# Side-chain choices in a minibinder against a nucleotidyl transferase domain

Target sequence: MVTRDSAINTARLFVNDCQLNGLTFHKVFLFGSAAKNMTHEWSDIDLLLISDQFSDNVFENLKLYSKVNIKYPVIETHPYPTKYYYEGDDFIKEISKESIEILPTPNPRL

Starting minibinder, 82 residues: SIEEDFEKYLEENRKKYDYAKKYIEKGELVPIELAKRGIRRARKLIARVEDYNPEENPILAKVREKAKELLELHEKALKAHQ

A model of the two together, with the target as the first chain:
């Protein structure tokens, strides 16, 4: 069952795997039901992914980490370029209400 | 293996539709946002499996076929609001 704590842990594993595969993030936020600790059995882990490596082409952004994401099917990703994150409007405002920042993992021991 | 990973990915998509289908079983519309999430999820699965040459991999071809069926089911659920 997805809980807030298990979602945070799973998100950290996902971020670490992305970094091992050459994708780094400016910021990562957990949002949605997991961040609000209001999950049910079939809830997703919603992650906002902010990176300098992303562009305005969502399809190309998805390809940068598809190899990792297929191992984490419960994670639903929302990739945004860093520049558009700071230009954000309604979507960013809704996310920030109860989002949890997934802090950069200290140098992974793998 | 990649096949096992995609089979689990498909199963997650199917479980999410099973949850949405409970609304239909109660005589209710699937909530619009739930249907839209299902469409987005299925499209991502379809797009991702295409990178692994499903034309030459029967397991992945079946994953793609099933994902397209899930996409159609969620699209139908969304259209019911019209």
């Amino acid at each position: 069952m997805v809980t807030r704590d298990s979602a945070i842990n799973t998100a950290r594993l996902f971020v670490n795997d992305c970094q091992l595969n050459g994708l780094t993030f400016h910021k990562v936020f957990l949002f949605g039901s997991a961040a609000k600790n209001m999950t049910h059995e079939w809830s997703d882990i919603d992650l906002l992914l902010i990176s300098d490596q992303f562009s305005d082409n969502v399809f190309e952004n998805l390809k940068l980490y598809s190899k990792v994401n297929i191992k984490y099917p419960v994670i639903e990703t929302h990739p945004y370029p860093t520049k558009y994150y700071y230009e954000g409007d309604d979507f960013i405002k809704e996310i920030s209400k109860e989002s949890i920042e997934i802090l950069p993992t200290p140098n992974p021991r793998l | 293996s990649i096949e096992e990973d995609f089979e689990k990915y498909l199963e997650e998509n199917r479980k999410k539709y099973d949850y949405a289908k409970k609304y239909i079983e109660k005589g209710e519309l699937v909530p619009i946002e739930l249907a839209k999430r299902g469409i987005r999820r299925a499209r991502k699965l379809i797009a991702r499996v295409e990178d692994y040459n499903p034309e030459e991999n029967p397991i992945l071809a079946k994953v793609r076929e099933k994902a397209k069926e899930l996409l159609e089911l969620h699209e139908k659920a969304l259209k019911a609001h019209q």

The target is a polymerase nucleotidyl transferase domain-containing protein from the Bacteroidota/Chlorobiota group. The site on it includes a helical stretch from L62 to K71, a loop from E41 to D44, another loop carrying P73 and V74, and the strand residues D46, I75, E76 and T77. The binder faces it with its first two helices.

All structures here are computed, and every effect on binding is a model's judgment of the interface rather than a measurement. Each round mutates the template, meaning the best design so far, and is compared with it.

## 1. Y52->F

What happens when Y52->F removes a hydroxyl from the binder's second helix?

Prediction: The variant ranks about level, and the template stays. Y52 only grazes target K67 and I70, and phenylalanine finds no lasting contact, so the hydroxyl seems to matter little in this design.

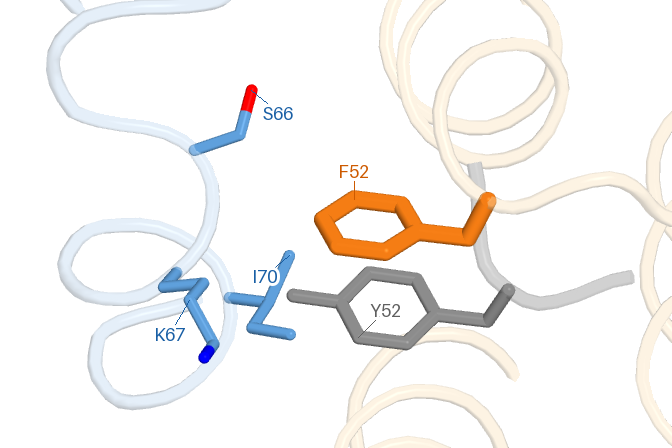
Y52->F, with the old side chain in gray, the new one in orange, and target S66, K67 and I70 in blue. The close-ups each come from a single predicted structure, whose polar contacts are dashed; the discussion ignores those that don't recur across predictions.

## 2. Y9->E

How does the design respond to Y9->E, an acid in place of a first-helix ring?

Prediction: It ranks worse. Y9 rests against target I70 and P73, nonpolar surfaces that probably suit a ring better than a charge. The variant cannot be placed reliably, so its contacts are unknown.

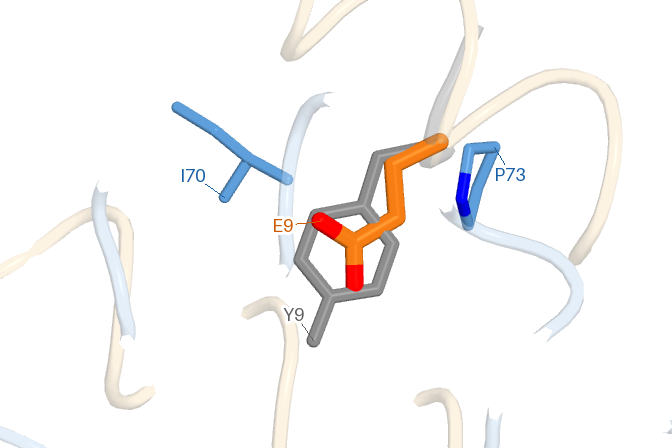
Y9->E beside target I70 and P73.

## 3. F6->Y

What does F6->Y do by adding a hydroxyl on the same helix?

Prediction: The design scores far below the template. F6 lies against target I70, where an extra polar group may lack room or a partner. With no dependable model of the variant, that remains an inference.

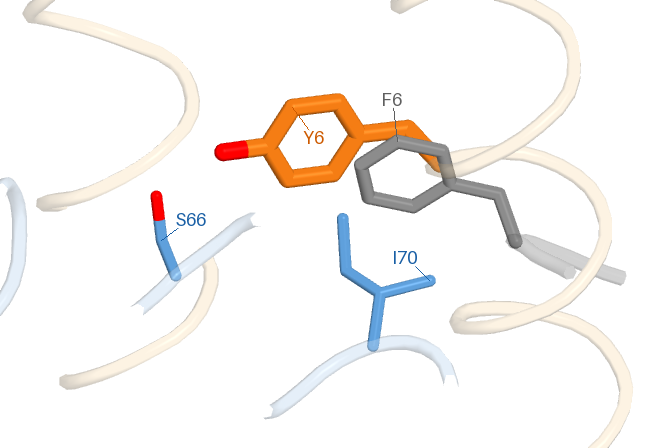
F6->Y near target S66 and I70.

## 4. E12->Y

Where does E12->Y, a ring in place of a first-helix acid, leave the design?

Prediction: It ranks far better and becomes the template. E12 touches only target P73, while tyrosine covers P73 and V74 and hydrogen-bonds to target D44. Binder K16 and R41 gain hydrogen bonds to the backbone of target W42 and P73, respectively. Tyrosine plausibly suits this mixed surface while removing a negative charge near D44.

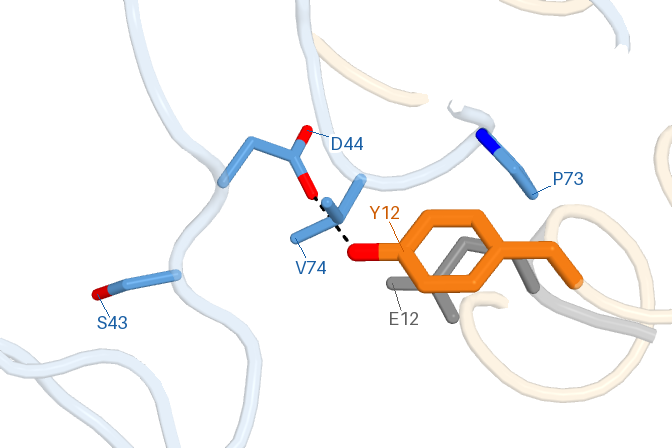
E12->Y with target S43, D44, P73 and V74.

## 5. R37->M and A47->L

What follows when R37->M and A47->L make the second helix more hydrophobic?

Prediction: The ranking hardly moves, and neither mutation is kept. Methionine gives up salt bridges to target D44 and D46 and lies against W42 and D44. Leucine extends position 47's reach from target F59 to L62 and K63. A loss and a gain may be cancelling.

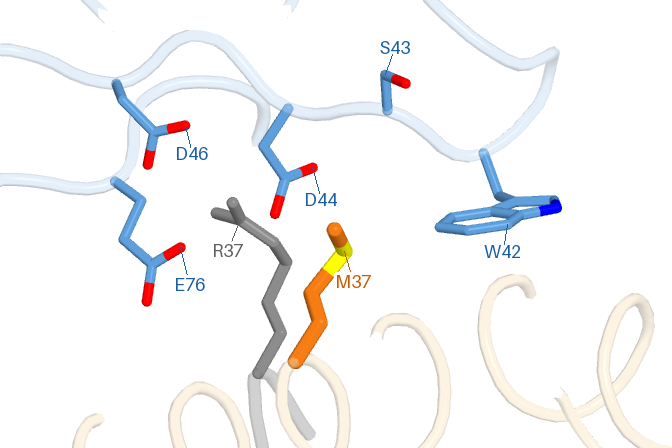
R37->M among target W42, D44, D46 and E76.

## 6. Y19->L

How does Y19->L, from aromatic to branched on the first helix, compare?

Prediction: It scores below the template. Both side chains touch target E41 and W42, but binder K16 loses its salt bridge to target D44 and shifts its hydrogen bond from the backbone of W42 to that of E41. Leucine may fit the tryptophan less well than a flat ring does.

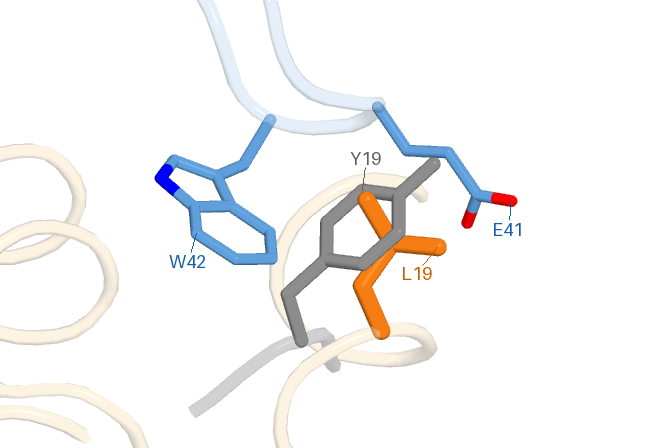
Y19->L beside target E41 and W42.

## 7. K16->H and L34->V

What comes of pairing K16->H on the first helix with L34->V on the second?

Prediction: The pair ranks far worse. Both positions still touch target W42, but histidine lacks lysine's salt bridge to target D44 and its hydrogen bond to the W42 backbone. Losing that long, charged side chain could be costly, though the smaller valine may share the blame.

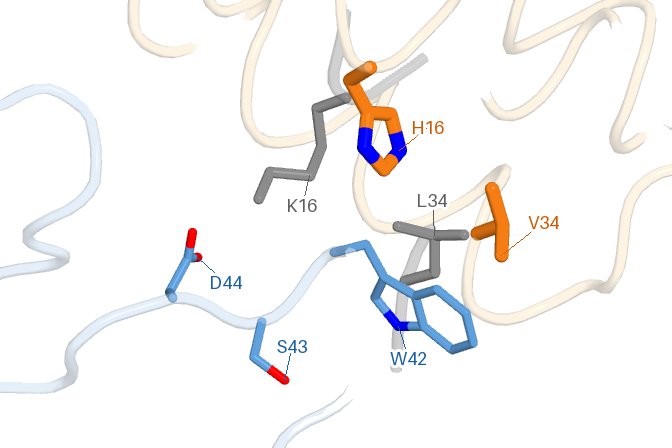
K16->H and L34->V with target W42, S43 and D44.

## 8. Y19->M

Does the flexible side chain introduced by Y19->M change the ranking?

Prediction: Yes, the design ranks worse. Methionine keeps tyrosine's contacts with target E41 and W42, while binder K16 loses its bonds to target D44 and the W42 backbone. As with leucine, the missing ring may matter in this template.

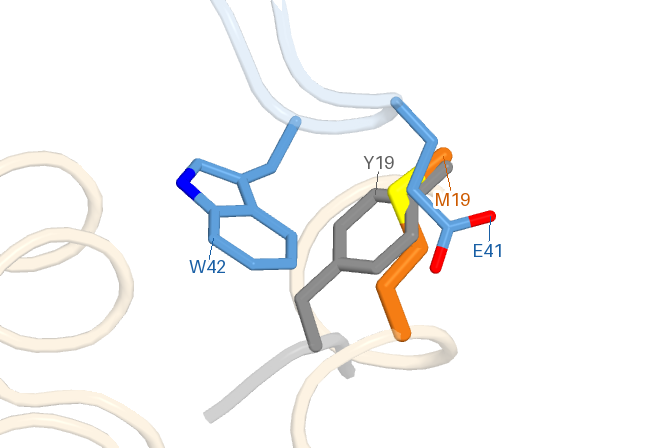
Y19->M next to target E41 and W42.

## 9. Y12->M

And what does methionine do further back along the helix, in Y12->M?

Prediction: This variant falls far below the template. Methionine still touches target P73, but tyrosine's contact with V74 and hydrogen bond to D44 are gone. Nonpolar contact with the proline alone appears insufficient.

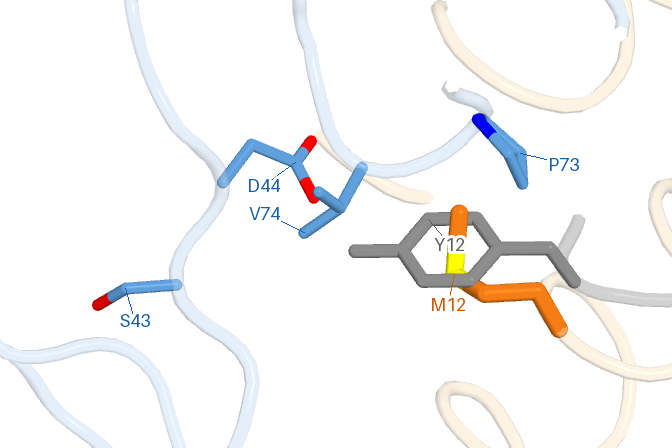
Y12->M with target S43, D44, P73 and V74.

## 10. D5->W

What is the effect of D5->W, a large ring near the start of the binder?

Prediction: It ranks far worse. D5 sits against target I70 and K71. Tryptophan may crowd that spot, and it removes an acid near the lysine, but the variant's placement is too uncertain to tell.

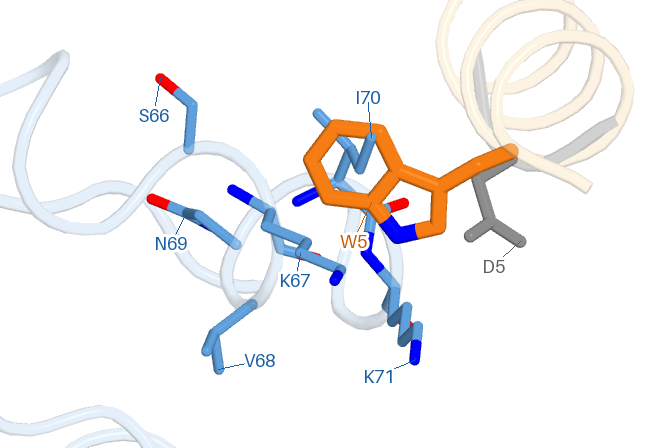
D5->W laid onto the earlier design's pose, with target S66 through K71.

## 11. Y19->F

How does the design fare with Y19->F, which keeps the ring and drops the hydroxyl?

Prediction: It roughly ties with the template, which stays. Phenylalanine preserves the contacts with target E41 and W42, suggesting that the ring matters more than the hydroxyl. Binder K16 loses its salt bridge to target D44 here too, so that loss alone cannot explain rounds 6 and 8.

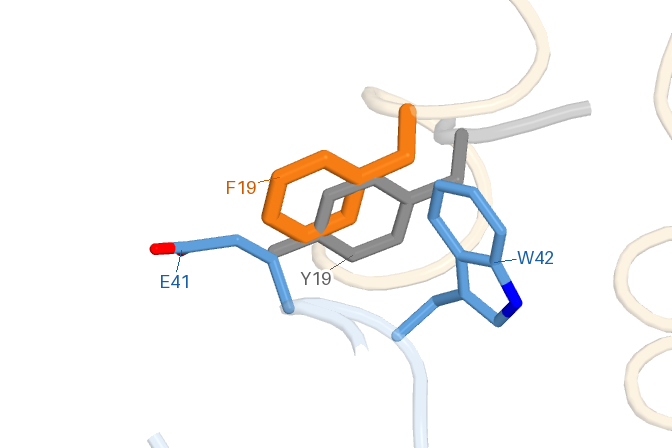
Y19->F beside target E41 and W42.

## 12. Y9->W and Y12->M

What if Y9->W and Y12->M replace neighbouring tyrosines together?

Prediction: The result scores far below the template. The tyrosines cover target I70, P73 and V74, and no trustworthy arrangement emerges for their replacements. Y12->M already ranks far worse alone, so little can be concluded about tryptophan.

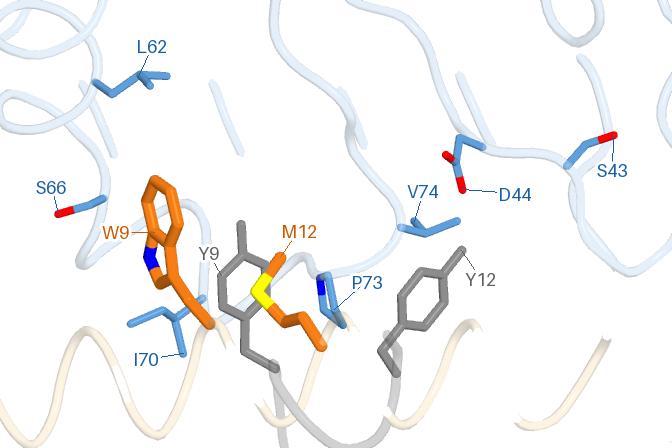
Y9->W and Y12->M with target residues including D44, I70, P73 and V74.

## 13. D5->S and Y12->E

How do D5->S and Y12->E, which move an acid along the first helix, play out?

Prediction: Together they rank far worse. In the template, D5 touches target I70 and K71, and Y12 bonds to target D44; the new contacts cannot be modelled reliably. Undoing round 4 is a likely cause, though serine's share is unknown.

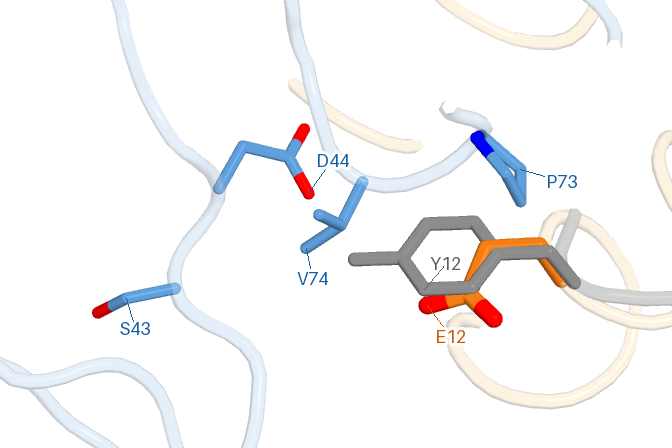
Y12->E near target S43, D44, P73 and V74.

## 14. R37->L

Where does R37->L, a nonpolar replacement for a second-helix arginine, land?

Prediction: Far below the template. Leucine touches target W42 and D44 but cannot make arginine's salt bridges to D44 and D46, and binder K44 loses its hydrogen bond to the backbone of target T77. Charge probably matters here, although round 5 suggests that methionine's flexibility or the accompanying A47->L can compensate.

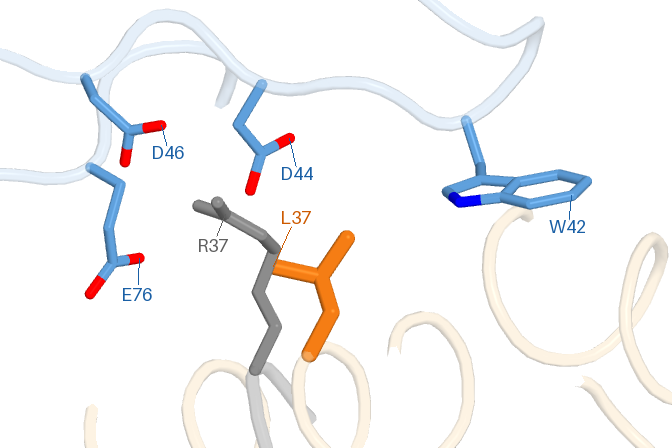
R37->L among target W42, D44, D46 and E76.

## 15. Y12->R

What happens when Y12->R brings a positive charge toward target D44?

Prediction: The design ranks far worse. Arginine keeps the contacts with target P73 and V74, forms a salt bridge to D44, and hydrogen-bonds to the backbone of W42, S43 and P73. These contacts do not explain the drop. The binder also shifts, however, parting its D5, Y9 and Y19 from target K71, P73 and E41, respectively, which may outweigh the local gains.

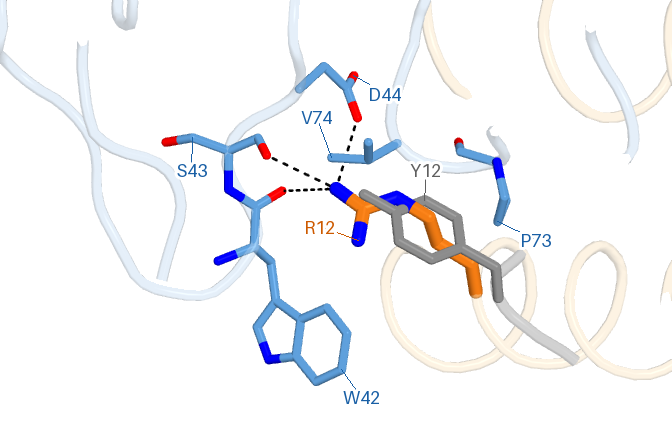
Y12->R with target W42, S43, D44, P73 and V74.

## 16. D51->L

How does D51->L, exchanging a second-helix acid for a hydrocarbon, affect the design?

Prediction: It scores above the template and replaces it. Leucine gives up the salt bridge to target K63 but stays against that residue, perhaps favoring the lysine's nonpolar stem. Elsewhere, binder Y12 and K15 gain contact with target W42 as binder L34 loses it, so the cause need not be local.

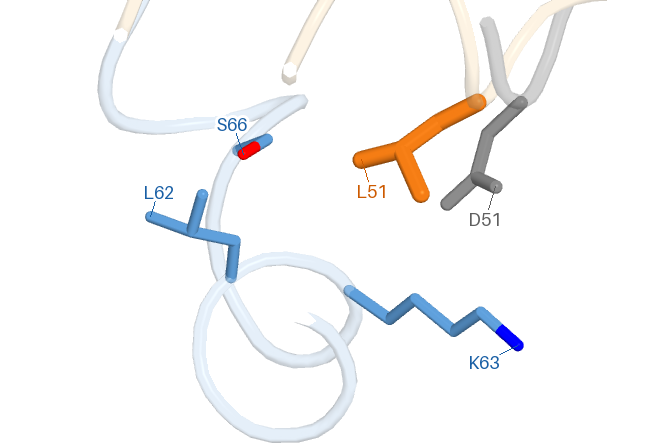
D51->L beside target L62, K63 and S66.

## 17. Y19->L and R48->D

What results from combining Y19->L with the second-helix charge reversal R48->D?

Prediction: The pair ranks better, and both mutations are kept. R48 hydrogen-bonds to target S66 and N69, whereas aspartate bonds to S66 and touches I70. Position 19, touching only target W42 in this template, now also meets E41, and binder P31 and L34 settle against W42. Since Y19->L alone ranks worse in round 6, R48->D may drive the gain, perhaps by suiting the target's lysine-rich helix. The template differs, though, and R48->D is never tested alone.

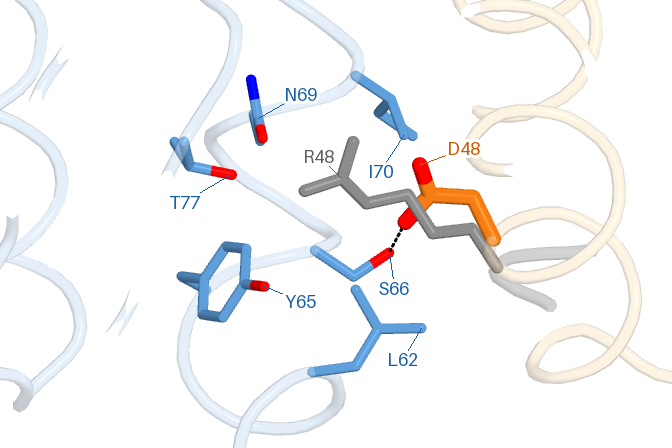
R48->D with target L62, Y65, S66, N69, I70 and T77.

## The resulting design

The best-ranked design comes from round 17: SIEEDFEKYLEYNRKKYDLAKKYIEKGELVPIELAKRGIRRARKLIADVELYNPEENPILAKVREKAKELLELHEKALKAHQ

It carries E12->Y, Y19->L, R48->D and D51->L, ranks far better than the start, and has a confidently predicted interface.

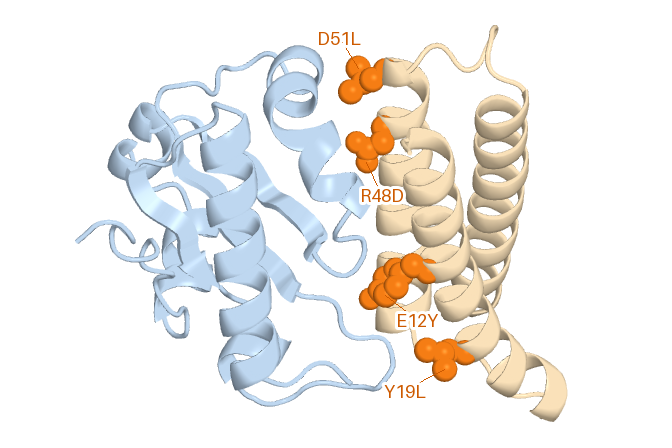
The whole final complex, with the target in pale blue, the binder in pale orange, and side chains that differ from the start as orange spheres.

## What this target wants from a binder

Most clearly, the predictions favor tyrosine at binder position 12, where its ring covers target P73 and V74 and its hydroxyl can reach D44. Glutamate, methionine and arginine all rank far below it. Nearby, they favor keeping binder F6, Y9 and the small D5 around target I70.

Facing the target's acidic D44, D46 and E76, the favored design presents long, positive side chains at K16, R37, R40 and R41, of which only R37 is tested alone. Binder L19, P31 and L34 give target W42 nonpolar neighbours. Single mutations favor a ring at position 19, though leucine serves alongside D48 and L51. Along the target's helix, the predictions favor leucine at binder position 51 and, less certainly, aspartate at 48.

The changes to avoid in the binder, as modelled, are tryptophan at 5, an added hydroxyl at 6, an acid at 9 or 12, leucine at 37, and K16->H paired with L34->V. Extra polar bonds do not guarantee better predicted binding, particularly when the binder shifts and gives up packing elsewhere.